# Fitting a minibinder to a SufE family protein

The binder covered a mostly helical surface of a SufE family protein from the Cyanobacteriota/Melainabacteria group. One part was a helix face with hydrophobic side chains bordered by charged ones, and beside it lay a short polar stretch offering backbone groups for hydrogen bonding.

Target sequence: MTHSTDQIQAAIVETFKTLPDWDSRYKHIIQLGKQLPNMADADKTADNIVKGCQSQVWMTASLNDDGTITFIADSDAVIVRGLISLILRLYSGQTPQTILETRPSFIDDIEMTQHISAQRSNGLHAMIKQIQFYAIAYKMKLEQGL

Starting binder, 72 residues: METFAEGFLRVARSFNLSQARLWVEVEKEIGAEGMVKTFVEVGVVPEENREEAIELVKEKAEEHKKRLEAAQ

All structures and effects on binding described here were predicted by computation, and none was measured.

At the start, the binder's second and third helices lay against the target helix carrying Phe133, Ile136, Ala137 and Met140. Binder residues 15 to 18 met the polar stretch, from target Asp47 to Lys51. Each design made two substitutions in the running best binder, so their separate effects could only be inferred.

## 1. Positions 39 and 48

The first design put leucine in place of Phe39 and lysine in place of Glu48. Phe39, in the third helix, had rested against target Ile136 and Met140, while Glu48 sat in a loop without a lasting target contact.

The calculation favored the pair, and it became the running best. Leu39 touched only Met140, Lys48 stayed out of the interface, and binder Trp23 gained contact with target Phe133. The smaller hydrophobic side chain may have let its neighbors settle better, though the charge reversal could also have contributed.

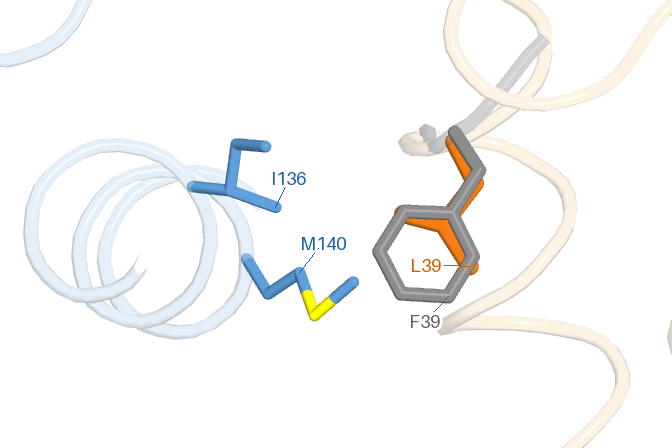
Leucine in place of Phe39 beside target Ile136 and Met140, with the old side chain gray, the new one orange and target residues blue. Each close-up shows one of several predicted models, with close polar atoms joined by dashes; the description keeps to bonds found in a majority of the models.

## 2. Positions 18 and 22

In the second helix, glutamine went in place of Ser18 and methionine in place of Leu22. Ser18 had hydrogen-bonded to the target's Asp47 backbone and Asn48, and Leu22 had nestled among target Tyr134, Ala137 and Tyr138.

Predicted affinity decreased sharply. Met22 kept those neighbors and added Phe133, but Gln18 merely leaned on Asp47, and binder Gln19 lost target Gln130. Losing the serine's hydrogen bonds was a likely cost.

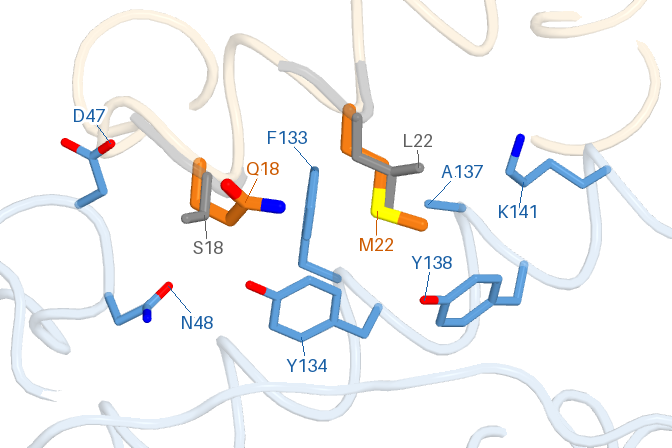
Glutamine in place of Ser18 and methionine in place of Leu22, near target Asp47, Asn48, Tyr134 and Tyr138.

## 3. Positions 29 and 67

This design had lysine in place of Glu29, which had formed a salt bridge with target Lys141, and phenylalanine in place of Arg67, which had sat near the like charge of target Lys51.

The calculation disfavored it. Lys29 touched target Leu146, and Phe67 found no steady partner. Putting a positive charge near Lys141 may have outweighed any relief of repulsion at Lys51.

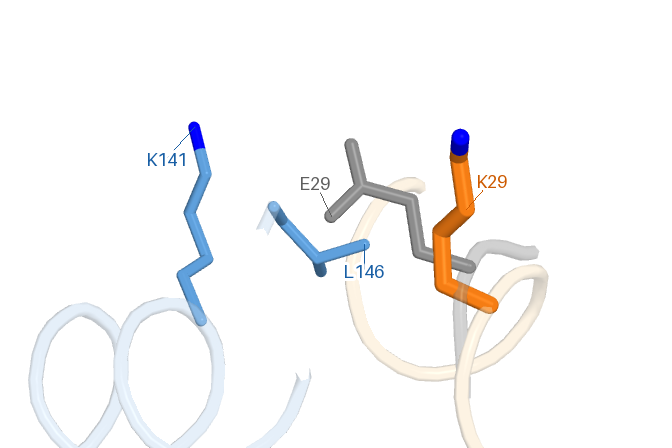
Lysine in place of Glu29, with target Lys141 and Leu146.

## 4. Positions 19 and 35

Arginine was put in place of Gln19, which had lain against target Gln130 and Phe133, and phenylalanine in place of Met35, a third-helix neighbor of target Met140.

A large decrease in predicted affinity followed, and the binder docked differently. Arg19 made no lasting contact, while Phe35 met target Phe133 and Ile136. The original arrangement may have had trouble accommodating one or both larger side chains.

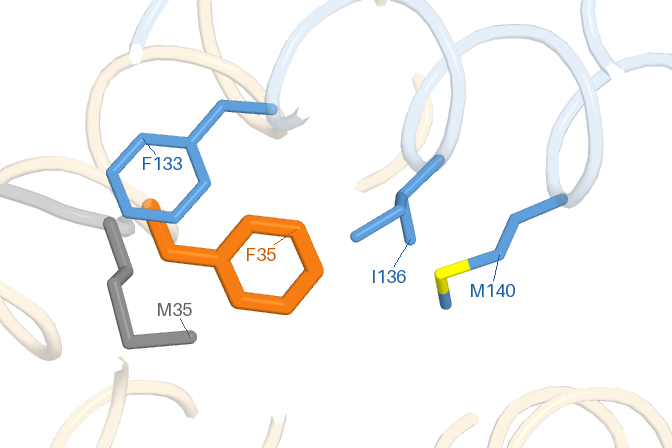
Phenylalanine in place of Met35 near target Phe133, Ile136 and Met140, with the earlier binder overlaid on this design's pose.

## 5. Positions 30 and 41

Next came leucine in place of Ile30 and arginine in place of Glu41. Ile30 had contacted target Met140 and Gln144, and Glu41 had been close to the similarly charged target Glu143.

Predicted affinity decreased. Yet Leu30 kept the same partners and Arg41 formed a salt bridge with Glu143, so the contacts did not explain the result. Exposed salt bridges often contribute little, because water already solvates both charges well.

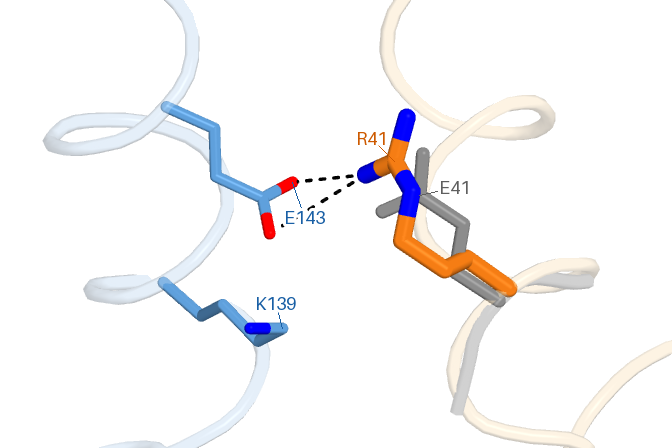
Arginine in place of Glu41, with target Lys139 and Glu143.

## 6. Positions 17 and 29

The substitutions were glutamine in place of Leu17, which had leaned on target Asp47, and isoleucine in place of Glu29, the salt-bridge partner of target Lys141.

This pair was disfavored by the calculation. Gln17 still touched Asp47, while Ile29 met target Gln144 and could form no salt bridge. Either the missing negative charge or the loss of leucine's nonpolar surface might have mattered.

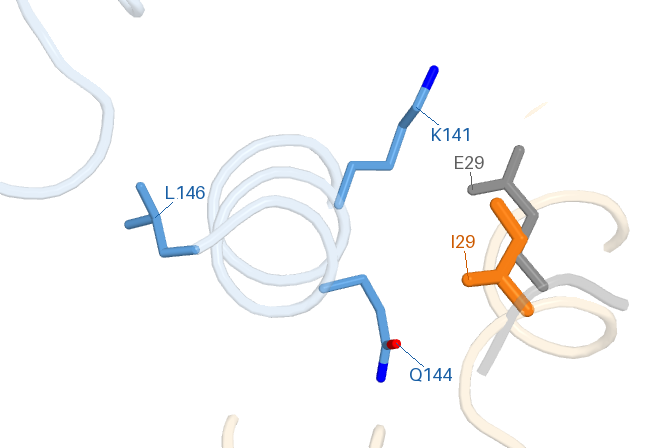
Isoleucine in place of Glu29, with target Lys141, Gln144 and Leu146.

## 7. Positions 22 and 39

The binder received phenylalanine in place of Leu22 and lysine in place of Leu39. The first leucine had sat against target Tyr134, Ala137 and Tyr138, the second against target Met140.

The calculation strongly disfavored the design and could not place it reliably on the target. A ring might have crowded position 22, and a charge beside Met140 would probably have been costly to bury.

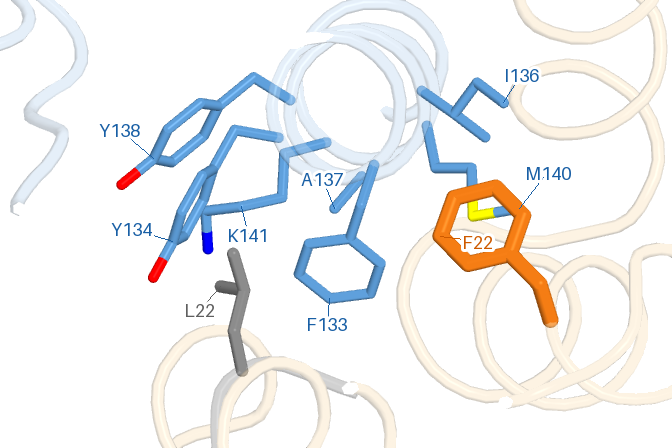
Phenylalanine in place of Leu22 near target Tyr134, Ala137 and Tyr138, with the variant overlaid on the earlier pose.

## 8. Positions 15 and 35

Here valine stood in place of Phe15 and phenylalanine in place of Met35. Phe15, in a loop, had touched target Phe133 and hydrogen-bonded through its backbone to target Lys51. Met35 had contacted target Met140.

Predicted affinity went down. Val15 still reached Phe133 but lost the hydrogen bond, Phe35 stayed against Met140, and binder Gln19 gained target Tyr134. Valine may have altered the loop's shape, showing how a side chain can affect a backbone bond, although Phe35 could have shared the cost.

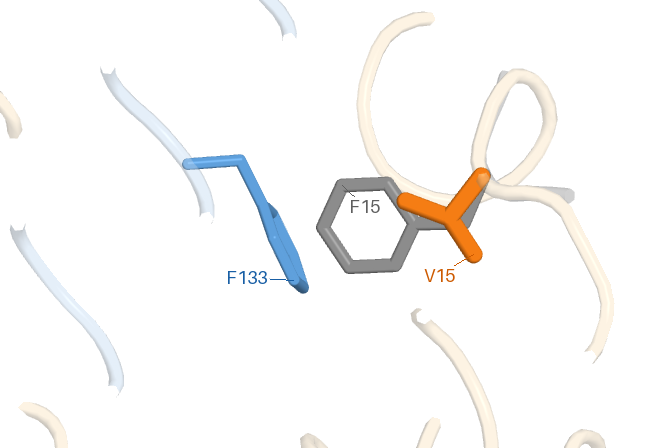
Valine in place of Phe15, beside target Phe133.

## 9. Positions 14 and 35

Threonine went in place of Ser14, which had only grazed target Lys51, and valine in place of Met35, which had rested on target Met140.

The result was a steep decrease in predicted affinity. Both new residues kept the old partners, but binder Gln19 lost target Phe133, binder Val11 gained it, and binder Trp23 reached target Ile136 and Ala137. These changes did not clearly account for the loss. Threonine and valine both branch near the backbone and suit helices relatively poorly, which may have disturbed the packing.

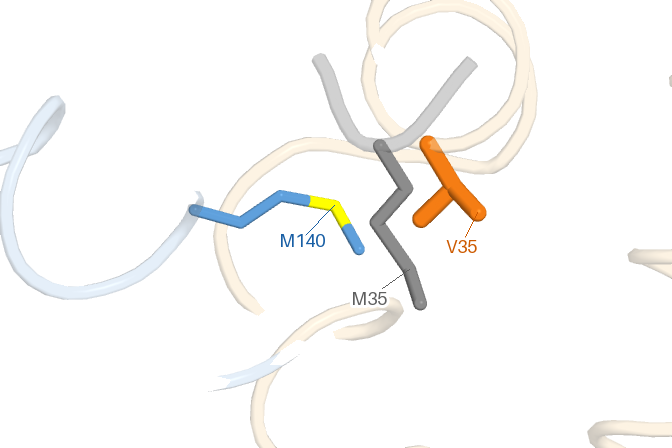
Valine in place of Met35, beside target Met140.

## 10. Positions 18 and 30

This design carried arginine in place of Ser18, the hydrogen-bonding partner of target Asp47 and Asn48, and valine in place of Ile30, which had touched target Met140 and Gln144.

Predicted affinity was essentially unchanged, and the running best stayed. Arg18 preserved the backbone-to-backbone bond with Asp47, reached target Thr60 and Tyr134, and hydrogen-bonded to the backbone of target Ala61. Val30 kept only Gln144, while binder Glu29 gained target Leu146. Arginine's new contacts plausibly offset the losses.

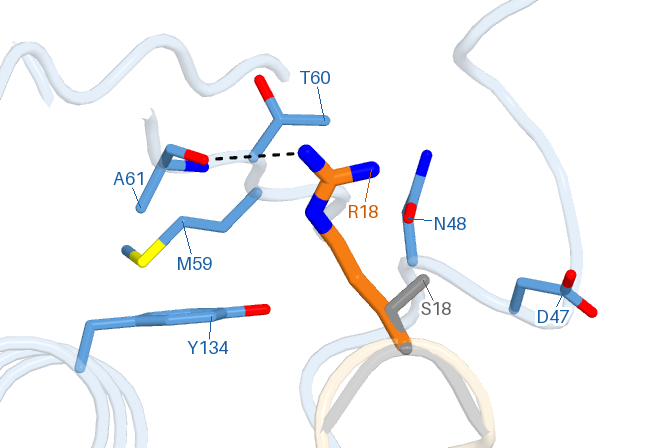
Arginine in place of Ser18, with target Asp47, Asn48, Thr60, Ala61 and Tyr134.

## 11. Positions 30 and 38

Threonine was placed at the binder's position 30, in place of Ile30, and serine in place of Thr38. Ile30 had met target Met140 and Gln144. Thr38 had lain against target Lys139 and Met140 and hydrogen-bonded to Glu143.

The design was heavily disfavored by the calculation. Neither new residue held a steady contact, and the binder shifted. Its Trp23 reached target Ile136 and Met140, but its Phe15 lost the bond to Lys51 and its Gln19 lost Gln130. Removing nonpolar surface from two neighbors of Met140 probably loosened the fit.

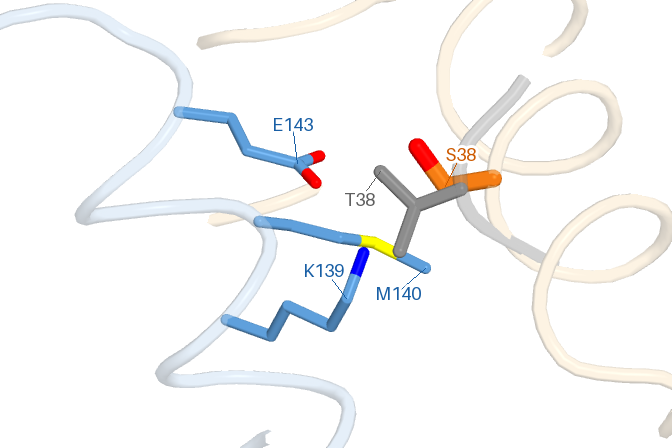
Serine in place of Thr38, with target Lys139, Met140 and Glu143.

## 12. Positions 17 and 26

The second helix took lysine in place of Leu17, a neighbor of target Asp47, and alanine in place of Val26, which had pressed against target Met140 and Lys141.

Predicted affinity decreased greatly. Lys17 gained a salt bridge and a backbone bond with Asp47, and binder Ser14 and Gln19 bonded to target Gln130. However, Ala26 scarcely reached Met140, and binder Asn16, Glu29 and Val42 lost interactions with target Asp47, Lys141 and Ile136, respectively. The new polar bonds apparently could not make up for these losses and a likely gap at position 26.

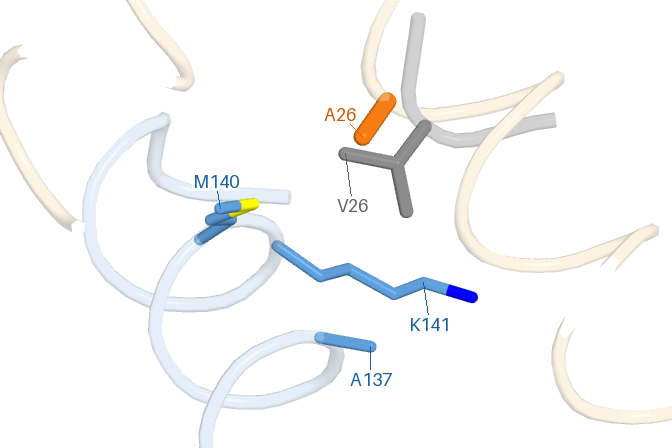
Alanine in place of Val26, with target Ala137, Met140 and Lys141.

## 13. Positions 29 and 39

This pair comprised phenylalanine in place of Glu29, which had paired with target Lys141, and glutamate in place of Leu39, which had adjoined target Met140.

The calculation disfavored it by a wide margin and gave no dependable binding arrangement. As in design 7, a charge at hydrophobic position 39 was a plausible cause, though Phe29 may have contributed.

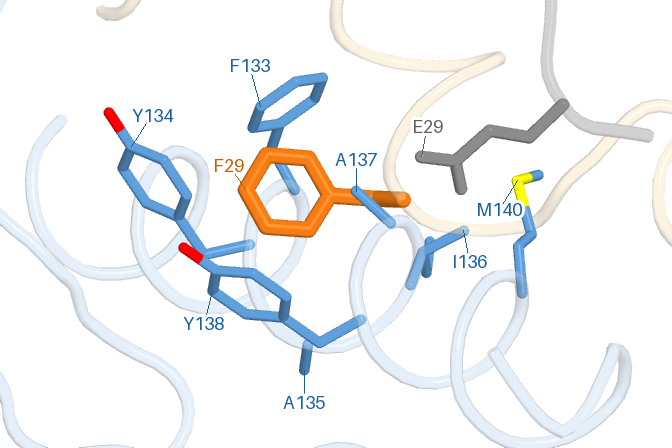
Phenylalanine in place of Glu29, overlaid on the earlier pose, with target Phe133, Ala137 and Met140 among the residues drawn.

## 14. Positions 41 and 42

In the third helix, asparagine went in place of Glu41, which had been near target Glu143, and tryptophan in place of Val42, which had fitted against target Ile136 and Lys139.

Predicted affinity dropped steeply, and the binder's placement became uncertain. Tryptophan may have been too bulky for valine's space, and asparagine tends to weaken helices.

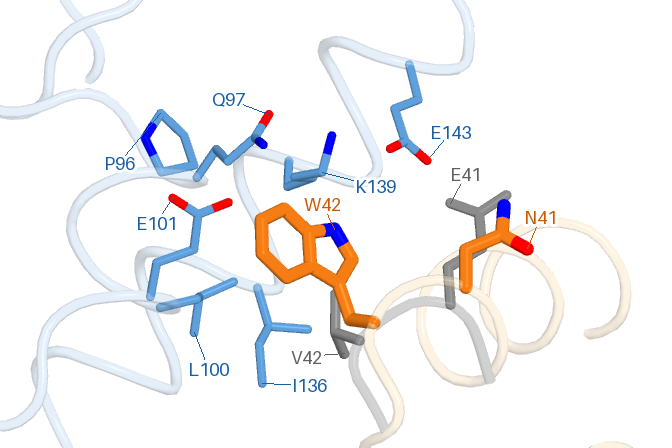
Asparagine in place of Glu41 and tryptophan in place of Val42, near target Leu100, Ile136, Lys139 and Glu143.

## 15. Positions 18 and 42

Glutamate was introduced in place of Ser18, which had bonded to target Asp47 and Asn48, and asparagine in place of Val42, which had touched target Ile136 and Lys139.

The calculation strongly disfavored this combination, and the binder moved. Glu18 only brushed target Leu100, while Asn42 met target Tyr134 and hydrogen-bonded to Tyr138. Binder Phe15 and Asn16 lost their bonds to the polar stretch. Repulsion from Asp47 and the loss of a hydrophobic partner for Ile136 could both have been responsible.

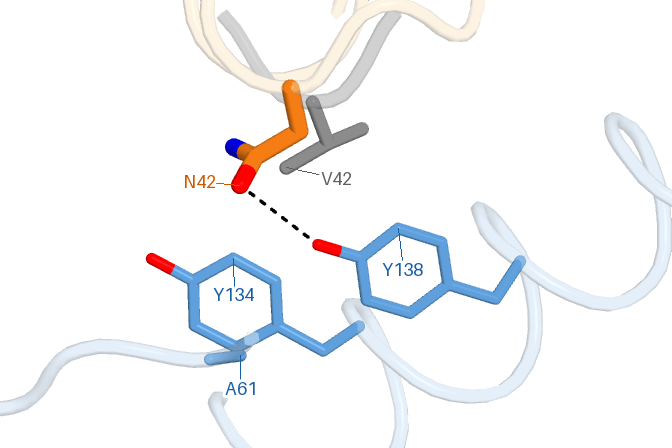
Asparagine in place of Val42 near target Ala61, Tyr134 and Tyr138, with the earlier binder overlaid on this design's pose.

## 16. Positions 25 and 30

This design used asparagine in place of Glu25, which had formed a salt bridge with target Lys141, and tyrosine in place of Ile30, which had rested on target Met140 and Gln144.

Predicted affinity held roughly level, leaving the running best in place. The binder adopted a different pose, with Asn25 lacking a steady partner and Tyr30 touching target Lys51 and hydrogen-bonding to Gln130. The tie therefore said little about how tyrosine would fit the original site.

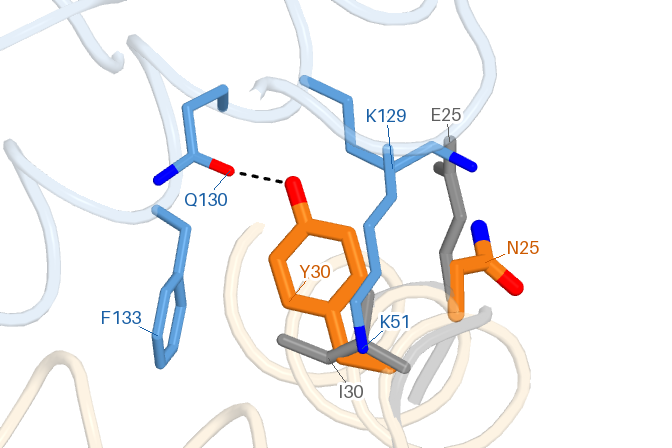
Tyrosine in place of Ile30 and asparagine in place of Glu25, with target Lys51, Gln130 and Phe133 and the earlier binder overlaid on this design's pose.

## 17. Positions 14 and 39

Phenylalanine went in place of Ser14, which had lightly touched target Lys51, and glutamate in place of Leu39, the neighbor of target Met140.

Predicted affinity decreased drastically, and no trustworthy pose emerged. Every design with a charge at position 39 fared this way, whatever the accompanying substitution, which suggested that the position needed to stay hydrophobic.

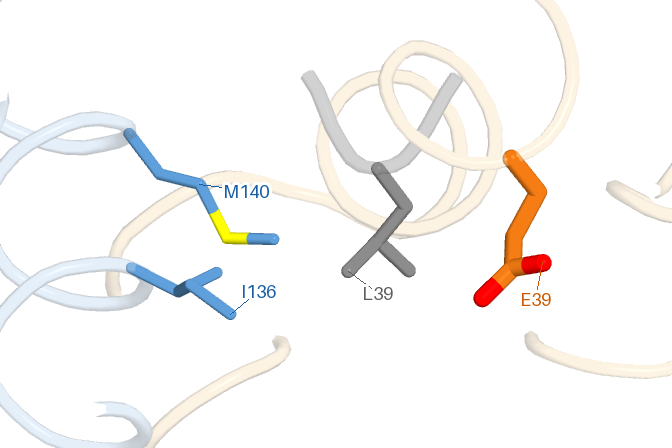
Glutamate in place of Leu39 near target Ile136 and Met140, with the variant overlaid on the earlier pose.

## 18. Positions 9 and 26

The binder took lysine in place of Leu9, a first-helix residue with no lasting target contact, and leucine in place of Val26, which had lain against target Met140 and Lys141.

Predicted affinity increased, and this design became the running best. Leu26 kept both partners and also reached target Ala137, while binder Glu29 and Ile30 gained target Leu146. Lys9 stayed outside the interface. Better filling at position 26 was the likelier explanation, consistent with the alanine in design 12, though neither substitution was tested alone.

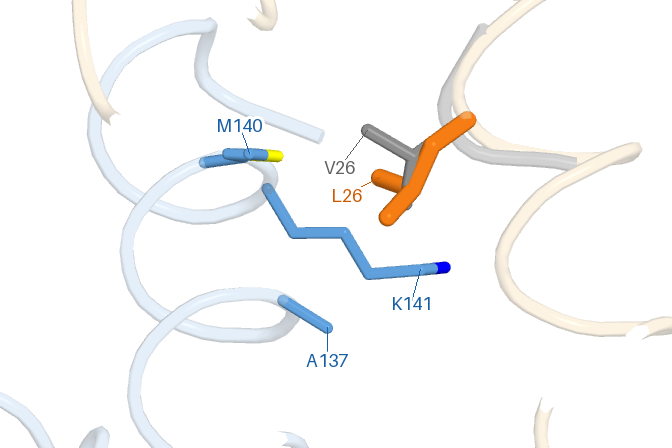
Leucine in place of Val26, with target Ala137, Met140 and Lys141.

## The final design

Design 18 was the best overall, with a confidently modelled interface and much higher predicted affinity than the start. It carried Lys9, Leu26, Leu39 and Lys48.

Final sequence: METFAEGFKRVARSFNLSQARLWVELEKEIGAEGMVKTLVEVGVVPEKNREEAIELVKEKAEEHKKRLEAAQ

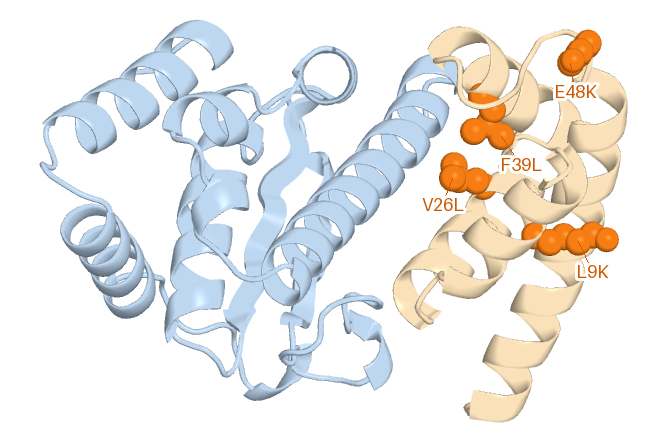
The final complex, with the target pale blue, the binder pale orange and side chains that differ from the start as orange spheres.

## What the target wants from a binder

The predictions favored hydrophobic side chains of moderate size along the target helix. Binder Leu22 lay against target Tyr134, Ala137 and Tyr138, and binder Val42 against Ile136. Binder Leu26, Ile30, Met35, Thr38 and Leu39 surrounded target Met140, while binder Phe15, Gln19 and Trp23 covered Phe133.

At the polar stretch, they favored keeping the hydrogen bonds from binder Phe15, Asn16 and Ser18 to target Asp47, Asn48, Ile49 and Lys51. Serine suited position 18, and arginine appeared tolerable. Salt bridges were a poorer guide: designs that added them were disfavored, and the final design lacked the original ones to target Lys141, although it kept binder Arg21 paired with target Asp47.

With the caution that substitutions came in pairs, the predictions argued against a charge at binder position 39, large rings at 22, 35 or 42, smaller side chains at 26, 35 or 38, and glutamine or glutamate at 18.